The target is a DUF4377 domain-containing protein from Bacteroidota: MQCSKNSAESNEKIMIVGPQLVDCEGVSPMKCMQVKAKESDNWEYFYGNIQGFNYESGYEYVIKVKVEEVKNPPADGSSQQYTLITQVSKTKK

Our starting binder is an antibody Fv: VH: EVQLVESGGGLVQPGGSLRLSCAASGFTIDFLYVHWVRQSPGKGLEWVARIDPSNGDTRYADSVKGRFTISADTSKNTAYLQMNSLRAEDTAIYYCSRGAFGLPRLFRYWGQGTLVTVSS VL: DIQMTQSPILLSASVGDRVTITCRASQDISNFLAWYQQRTNGSPRLLIYSASVLQSGVPSRFSGSRSGTDFTLTISSLQPEDIADYYCQQGYSYPFTFGAGTKVEIK

The predicted pose of the binder on its target:
């Protein structure tokens, strides 16, 4: 049935990435990308990095990513690993 | 703005059933885990269940396994908690909550909560 | 299940005081510890994540630290708006668990 195939493919997510990094709070200085799942959603801070994704300010991206939980991350690290599968679009803003 | 709005709470007798809803707006629920967390005077804050709406994967606290079912309808951007065989100790304010992008093991956004009272 | 032992249960202090709340995990949880504030009739609000990282929009008088399995929330100079209940939460393993809470009040 489609459910198990869709479940495996659902580890893969489409993400819209905004054109500017923003200062996000913390004991260490940090800049966050802004992301959302759909155009109608609000922008939210993305905490961490996307492996294989070369972000450039000034562009809005649509990307397909794989999302995995990290069991024992480094002390300062994210508990999730995002990995670029496909850059669907890169649009100058 | 990111919002979660719980509904469906009320007074129910022991052994009864109730369905809670968590309507999401400002974000798409099928990307991130949705959690239910409850708060009672006797037990404080207690994680209840979570779902990954993208694949239907669920986890439950032992105290509710077999009685509660978490689900999501991504077409309505809404999560649900079906509560069966309710007990007095299930009396609590029930919150739905969500982590942040990249931080799935915490509760960044909370609804206002809906009160469930289980009493004769 | 990982137990989170939070102390004190009740904390009375004056405006301007330095206030500390502690939380001890029953096993190693790395830095997967969050702190929440809950005002009367409000929902919990995330203050600190990853043991020590201040959430956006939270006043800088709040800070968190970790020593092994002992975690501390500090308010450097208590303000009237900080009257609330405070909870720690471990996110290391399911079920995620909370401390019993600390009620902070102004004397």
């Amino acid at each position: 049935m489609q459910c198990s195939k869709n479940s495996a493919e659902s580890n893969e997510k489409i993400m819209i990435v905004g054109p500017q990094l923003v200062d996000c709070e913390g004991v260490s200085p940090m800049k966050c990308m802004q992301v959302k799942a759909k155009e109608s959603d609000n922008w939210e801070y993305f905490y961490g990095n996307i492996q294989g994704f070369n972000y450039e300010s000034g562009y809005e991206y649509v990307i397909k990513v794989k999302v995995e939980e990290v069991k024992n991350p480094p002390a300062d690290g994210s508990s999730q690993q995002y990995t670029l599968i496909t850059q669907v679009s890169k649009t100058k803003k | 703005e990111v919002q979660l709005v719980e509904s469906g709470g009320g007074l129910v007798q022991p052994g009864g059933s109730l369905r809670l809803s968590c309507a999401a707006s400002g974000f798409t629920i099928d990307f991130l885990y949705v959690h239910w967390v409850r708060q009672s005077p006797g037990k404080g804050l207690e994680w209840v269940a979570r779902i990954d709406p993208s694949n239907g994967d669920t986890r439950y606290a032992d105290s509710v396994k077999g009685r509660f079912t978490i689900s999501a309808d991504t077409s309505k951007n809404t999560a649900y908690l079906q509560m069966n065989s309710l007990r007095a100790e299930d009396t609590a304010i029930y919150y739905c909550s969500r982590g942040a992008f990249g931080l799935p093991r915490l509760f960044r956004y909370w609804g206002q909560g809906t009160l469930v009272t289980v009493s004769s | 299940d990982i137990q989170m032992t939070q102390s004190p249960i009740l904390l009375s202090a004056s405006v301007g005081d330095r206030v500390t709340i502690t939380c001890r995990a029953s096993q190693d949880i790395s830095n997967f510890l969050a702190w929440y504030q809950q005002r009367t009739n409000g929902s919990p609000r995330l203050l600190i994540y990853s043991a020590s990282v201040l959430q956006s929009g939270v006043p800088s008088r709040f800070s968190g630290s970790r020593s092994g399995t002992d975690f501390t929330l500090t308010i450097s100079s208590l303000q009237p708006e900080d009257i609330a209940d405070y909870y720690c939460q471990q996110g290391y393993s399911y079920p995620f668990t909370f401390g019993a809470g600390t009620k902070v009040e102004i004397k």

The site combines target strands, including K13, M15, E69 and Y82, with loops around E25, Y47 and S79. CDR-H3 reaches from E44 and Y47 to E69 and Q80, CDR-H1 lies against K13 and M15, and CDR-L1 meets P73 and A75.

Binder residues carry H: or L: for the heavy or light chain, and target residues have no prefix. Numbering runs sequentially along each chain, not by an antibody scheme. Every structure and binding effect we discuss is computed, not measured.

## Design 1: CDR-H2 and CDR-H3

Swapping in H:S54L, H:G102S and H:R105Q is predicted to weaken binding. The leucine gains packing on K13, and the serine on F46 and Y82. Glutamine, however, gives up the arginine's salt bridge to E69, and H:F101 loses its backbone hydrogen bond with Y47. Those losses may outweigh the gains. The starting design remains the current lead.

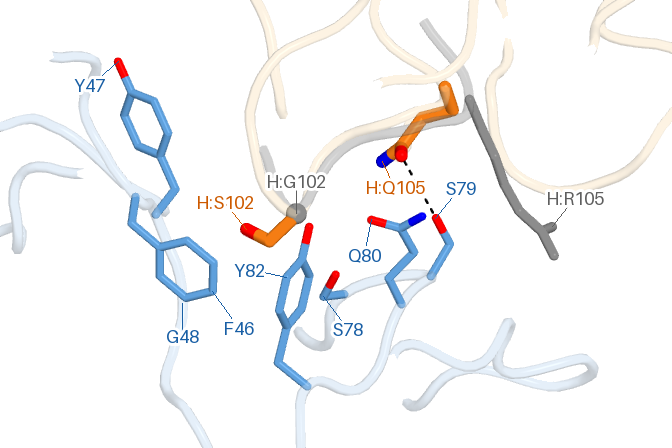
H:G102S and H:R105Q near F46, S79 and Y82, with old side chains gray, new ones orange and target residues blue. Here and below, any dashes link polar atoms that lie close in one sampled model; the text goes by what most predictions agree on, which may be fewer bonds.

## Design 2: Opposite K13

Should the binder carry H:D52Y, its predicted affinity falls sharply. The aspartate forms a salt bridge with K13, which a bulky, neutral tyrosine cannot do. That is a plausible cause, but the variant yields no reliable pose to inspect.

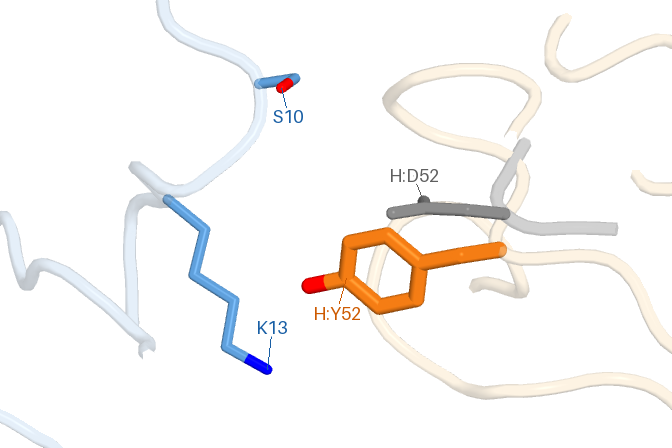
H:D52Y beside S10 and K13.

## Design 3: Edits on both chains

With H:R98Y, L:F32I and L:V53I installed, we expect a far inferior binder. In the current lead, H:R98 pairs with E44, L:F32 rests on P73 and S79, and L:V53 grazes the E25 loop. The variant cannot be placed with confidence, so the missing charge and light-chain ring are only suspects.

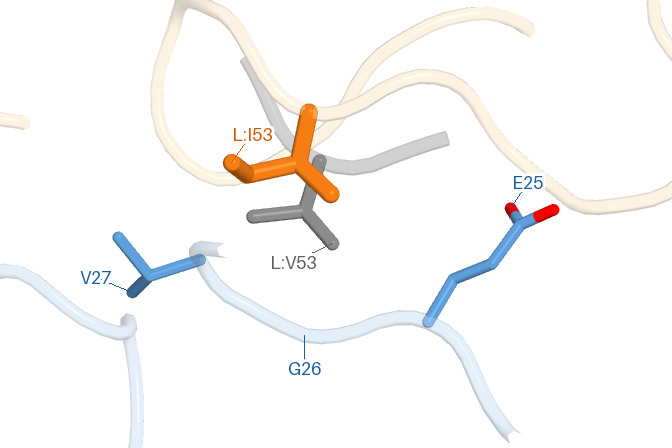
L:V53I beside E25, G26 and V27.

## Design 4: Changing charges

Swapping in H:D30S, H:R108D and L:N31R leaves a much weaker binder in the prediction. The two heavy-chain positions have little or no target contact, whereas L:N31 hydrogen-bonds to the A75 backbone. A long arginine may not fit there, though we have no dependable structure to check.

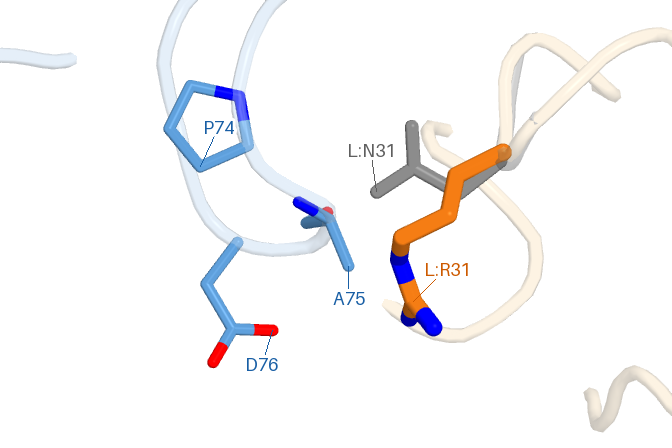
L:N31R, laid onto the earlier design's pose, near P74, A75 and D76.

## Design 5: Short polar side chains

Should the binder carry H:S54N, H:G102D and H:R105N, its computed affinity drops steeply. H:S54 hardly meets the target, but H:G102 bonds through its backbone to S78 and Q80, and H:R105 pairs with E69. The new pose is uncertain. Adding an acid while removing a positive charge may suit this region poorly.

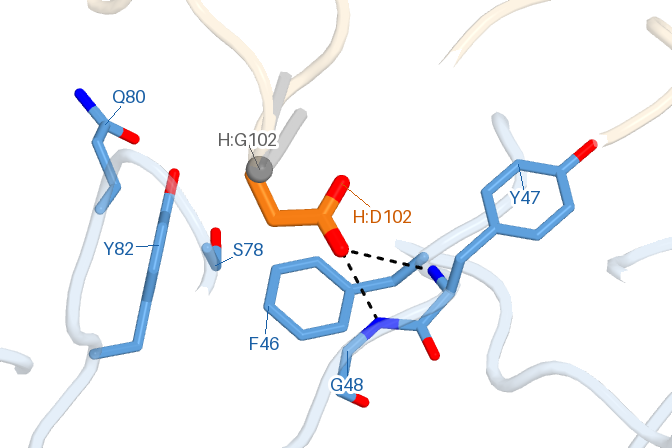
H:G102D among F46, S78, Q80 and Y82.

## Design 6: Trimming side chains

With H:Y33F, H:S54G and H:L103V installed, the binder is modelled as inferior. Phenylalanine still lies against E69, glycine still skims S10 and K13, and valine still meets Y47. Elsewhere, H:R50 gains a salt bridge to E69, while H:R59 approaches the like charge of K71. These mixed changes offer no clear explanation.

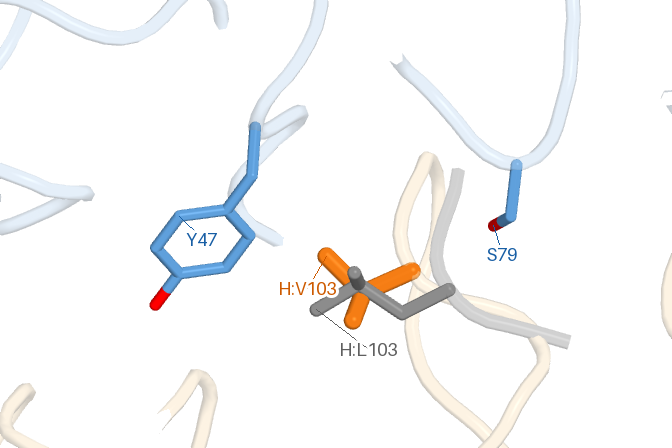
H:L103V near Y47 and S79.

## Design 7: A ring beside Y47

Swapping in H:L103F should, by prediction, leave a weaker binder. The ring keeps the leucine's contact with Y47 and adds G77 and S78. But H:A100 leaves Y47, and the hydrogen bonds from H:F101 to Y47 and H:R105 to V70 disappear. The extra bulk seems to unseat the loop.

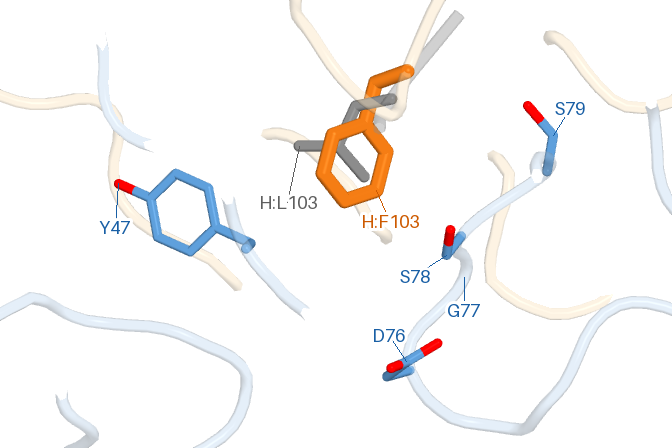
H:L103F near Y47, G77 and S78.

## Design 8: Opposite D41

Should the binder carry H:T28E, its expected affinity falls a long way. Threonine sits against K38 and hydrogen-bonds to D41 through both backbone and side chain. Glutamate is longer and could repel D41, although no trustworthy pose emerges to confirm that.

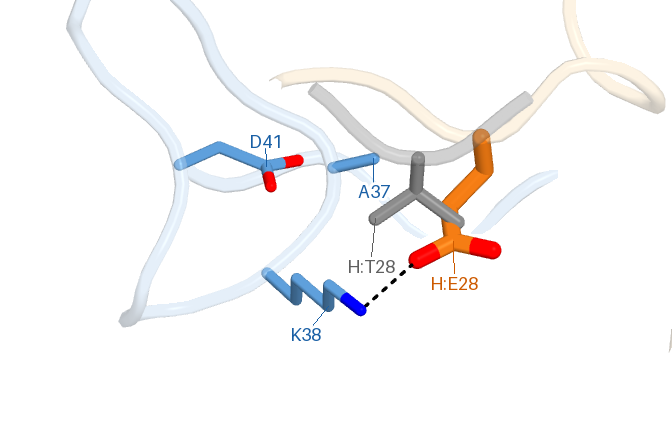
H:T28E near A37, K38 and D41.

## Design 9: Methionine in CDR-H3

With H:G102M installed, we predict an inferior binder. Methionine reaches a broad patch including F46, Y47 and Y82, yet the glycine's backbone bond to Q80 goes, along with the same neighboring contacts lost in design 7. Serine here also came with loss of the Y47 backbone bond, which suggests little room for a side chain. The starting design is still the current lead.

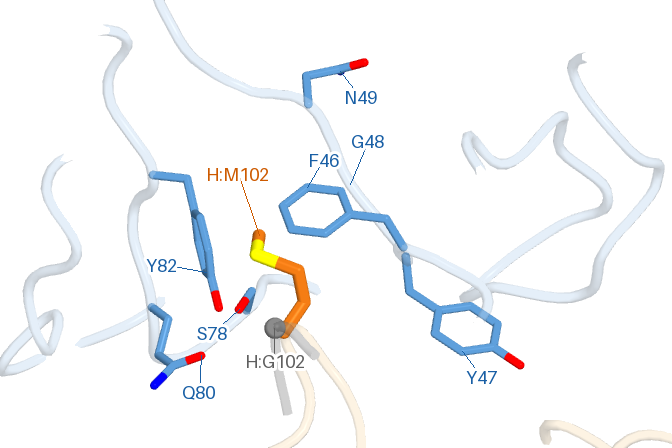
H:G102M among F46, Y47, Q80 and Y82.

## Design 10: Adding a hydroxyl

Swapping in H:F101Y gives a stronger predicted binder. Like phenylalanine, tyrosine nestles against V35, E44 and F46 and keeps the backbone bond with Y47. Its hydroxyl may suit the partly polar surroundings, but no new contact explains the gain. This becomes the current lead.

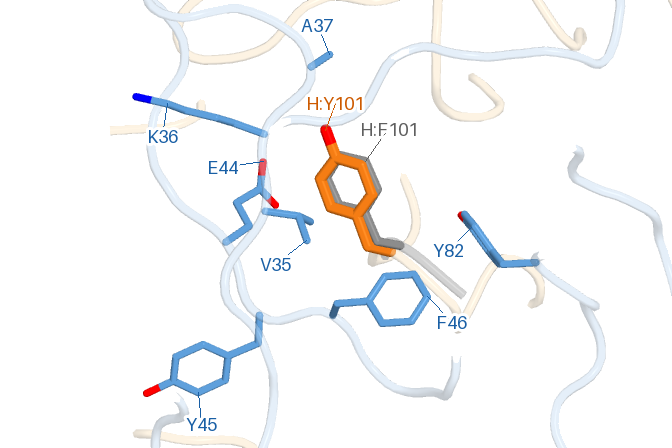
H:F101Y among V35, E44 and F46.

## Design 11: Arginine in CDR-L2

Should the binder also carry L:S56R, its modelled affinity rises. Serine makes no consistent contact, while arginine reaches E25 and Y45 and hydrogen-bonds to Y45. Nearby, L:Y49 trades Y47 for packing and a hydrogen bond with E25. A long, positive side chain plausibly suits this acidic spot, and we carry the edit forward.

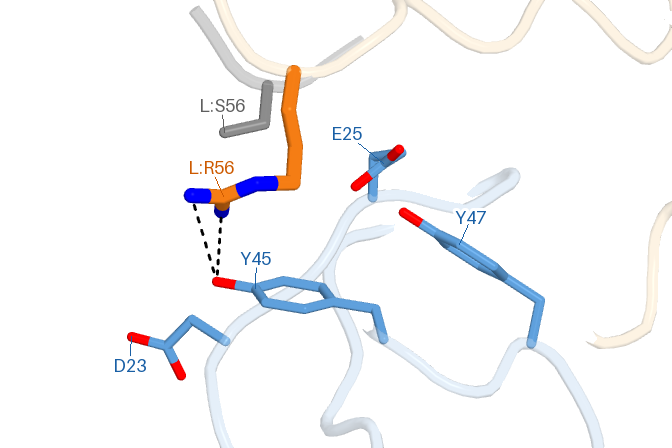
L:S56R near D23, E25, Y45 and Y47.

## Design 12: Neighbors in CDR-H1

With H:D30S, H:F31M and H:L32F installed, the binder is predicted to be superior. H:S30 makes a backbone hydrogen bond to K13, a role H:F31 held before. Methionine keeps K13 and M15 and exchanges Y82 for A37, while H:F32, like the leucine, only brushes the target. H:T28 shifts from K38 to A37. The loop may sit more comfortably, but we cannot credit any single edit. All three join the current lead.

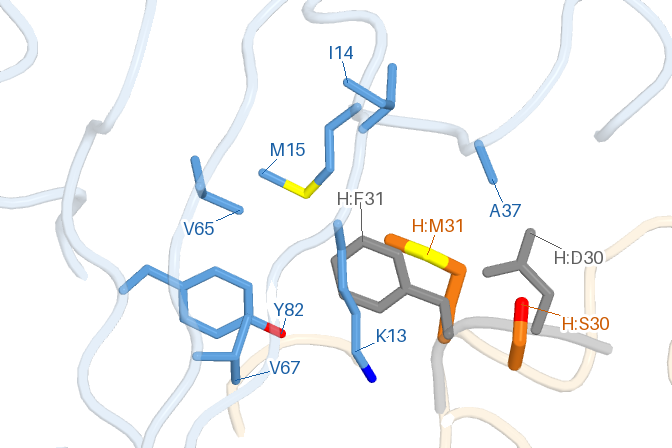
H:F31M and H:D30S near K13, M15 and A37.

## Design 13: Two aromatics and a threonine

Swapping in H:Y33W, H:S54F and L:R56T is expected to leave a far weaker binder. In the current lead, H:Y33 now hydrogen-bonds to E69 and L:R56 forms a salt bridge with E25. Both interactions vanish, as does the backbone bond between H:Y101 and Y47. The phenylalanine's new packing along S10 to K13 apparently cannot compensate.

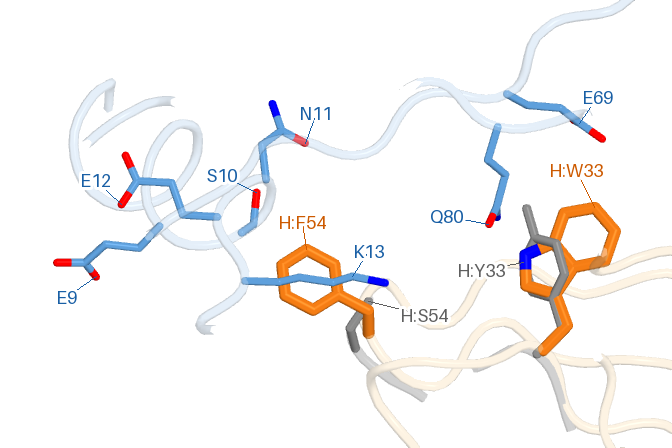
H:S54F and H:Y33W near S10, N11, K13 and E69.

## Design 14: CDR-H1 and CDR-L2

Should the binder carry H:M31F, L:Q55A and L:R56S, its predicted affinity falls sharply. Phenylalanine has the same partners as methionine, and L:A55, like the glutamine, scarcely meets E25. Serine makes a backbone bond to E25 but loses the salt bridge and a hydrogen bond to Y47. Together with design 11, this points to the arginine as a likely factor.

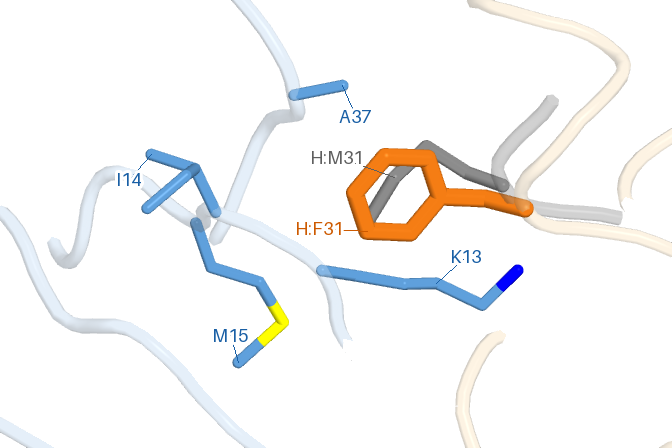
H:M31F near K13, M15 and A37.

## Design 15: Opposite E69

With H:Y33N installed, the binder is computed to be about equivalent. Asparagine keeps the tyrosine's hydrogen bond to E69, suggesting that a polar group matters more here than a ring. The current lead keeps its tyrosine.

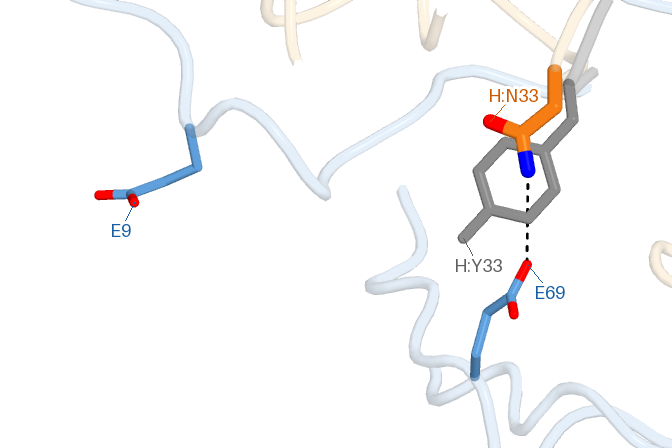
H:Y33N near E9 and E69.

## Design 16: Two heavy-chain loops

Swapping in H:D52S, H:S54Y and H:Y101L leaves a much weaker predicted binder. The CDR-H2 positions go from marginal contact to hydrogen bonds with E69, N11 and Y82. But the pose shifts, and H:R105 loses its salt bridge. Leucine retains F46 and the Y47 backbone bond while giving up M15, V35 and E44. The new bonds seem a poor trade for that CDR-H3 grip.

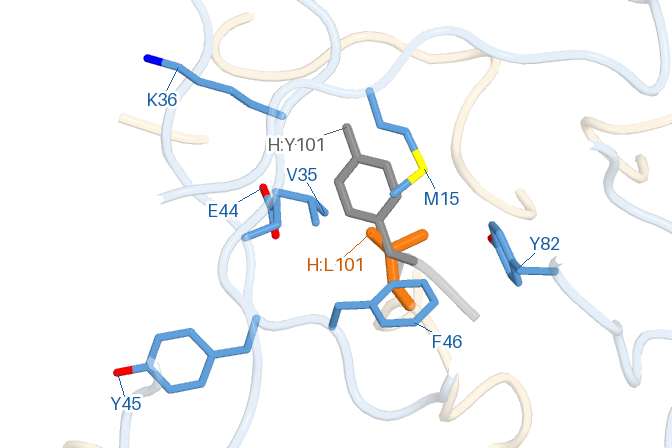
H:Y101L among M15, V35, E44 and F46.

## Design 17: The base of CDR-H3

Should the binder carry H:Y109Q, its expected affinity holds roughly steady. Tyrosine only grazes E44 and glutamine makes no lasting contact, so little seems to be at stake. The edit is not kept.

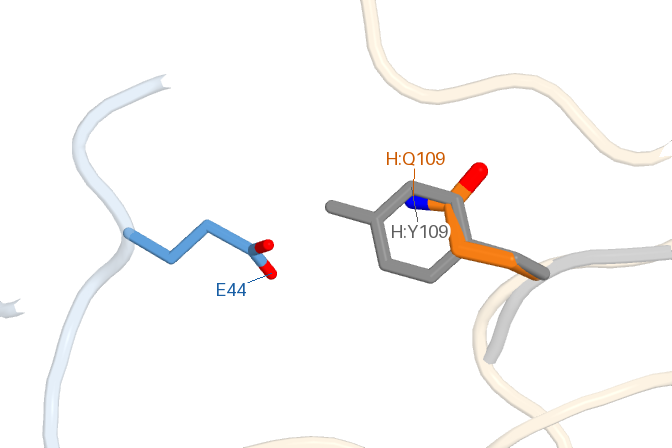
H:Y109Q near E44.

## What this target wants

Design 12 is the best overall. It carries H:D30S, H:F31M, H:L32F, H:F101Y and L:S56R, has a confidently modelled interface, and is predicted to bind far better than the start.

Its sequence is: VH: EVQLVESGGGLVQPGGSLRLSCAASGFTISMFYVHWVRQSPGKGLEWVARIDPSNGDTRYADSVKGRFTISADTSKNTAYLQMNSLRAEDTAIYYCSRGAYGLPRLFRYWGQGTLVTVSS VL: DIQMTQSPILLSASVGDRVTITCRASQDISNFLAWYQQRTNGSPRLLIYSASVLQRGVPSRFSGSRSGTDFTLTISSLQPEDIADYYCQQGYSYPFTFGAGTKVEIK

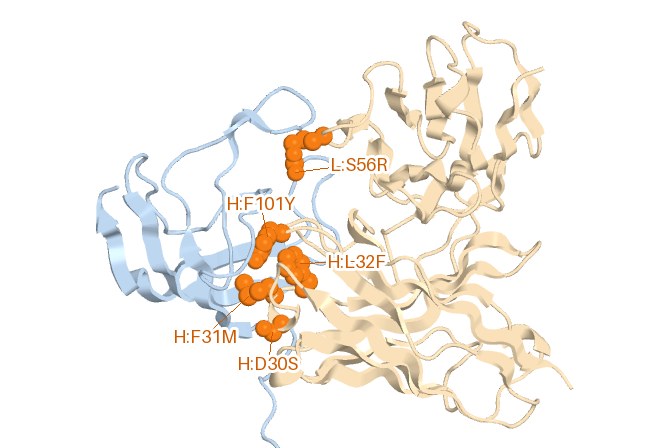
The final complex, with the target pale blue, the binder pale orange and side chains that differ from the start as orange spheres.

The predictions favor a CDR-H3 seated against Y47: H:Y101 supplying an aromatic ring and a backbone bond, H:G102 staying small, and H:L103 providing moderate hydrophobic bulk. Around it, they favor positive side chains facing the target's glutamates, with H:R98 at E44, H:R105 at E69 and L:R56 at E25. Of those arginines, only L:R56 is tested alone.

In CDR-H1, the favored arrangement has the short, polar H:T28 at D41, a hydrophobic residue such as H:M31 against M15, and a hydrogen-bond donor, H:Y33 or H:N33, at E69. It also retains L:N31 and L:F32 against A75 and P73.

The predictions argue against an acid facing D41, tyrosine replacing H:D52, and added bulk at H:G102 or H:L103. On this surface, extra packing does not appear to pay when it costs the Y47 backbone bond or an established salt bridge.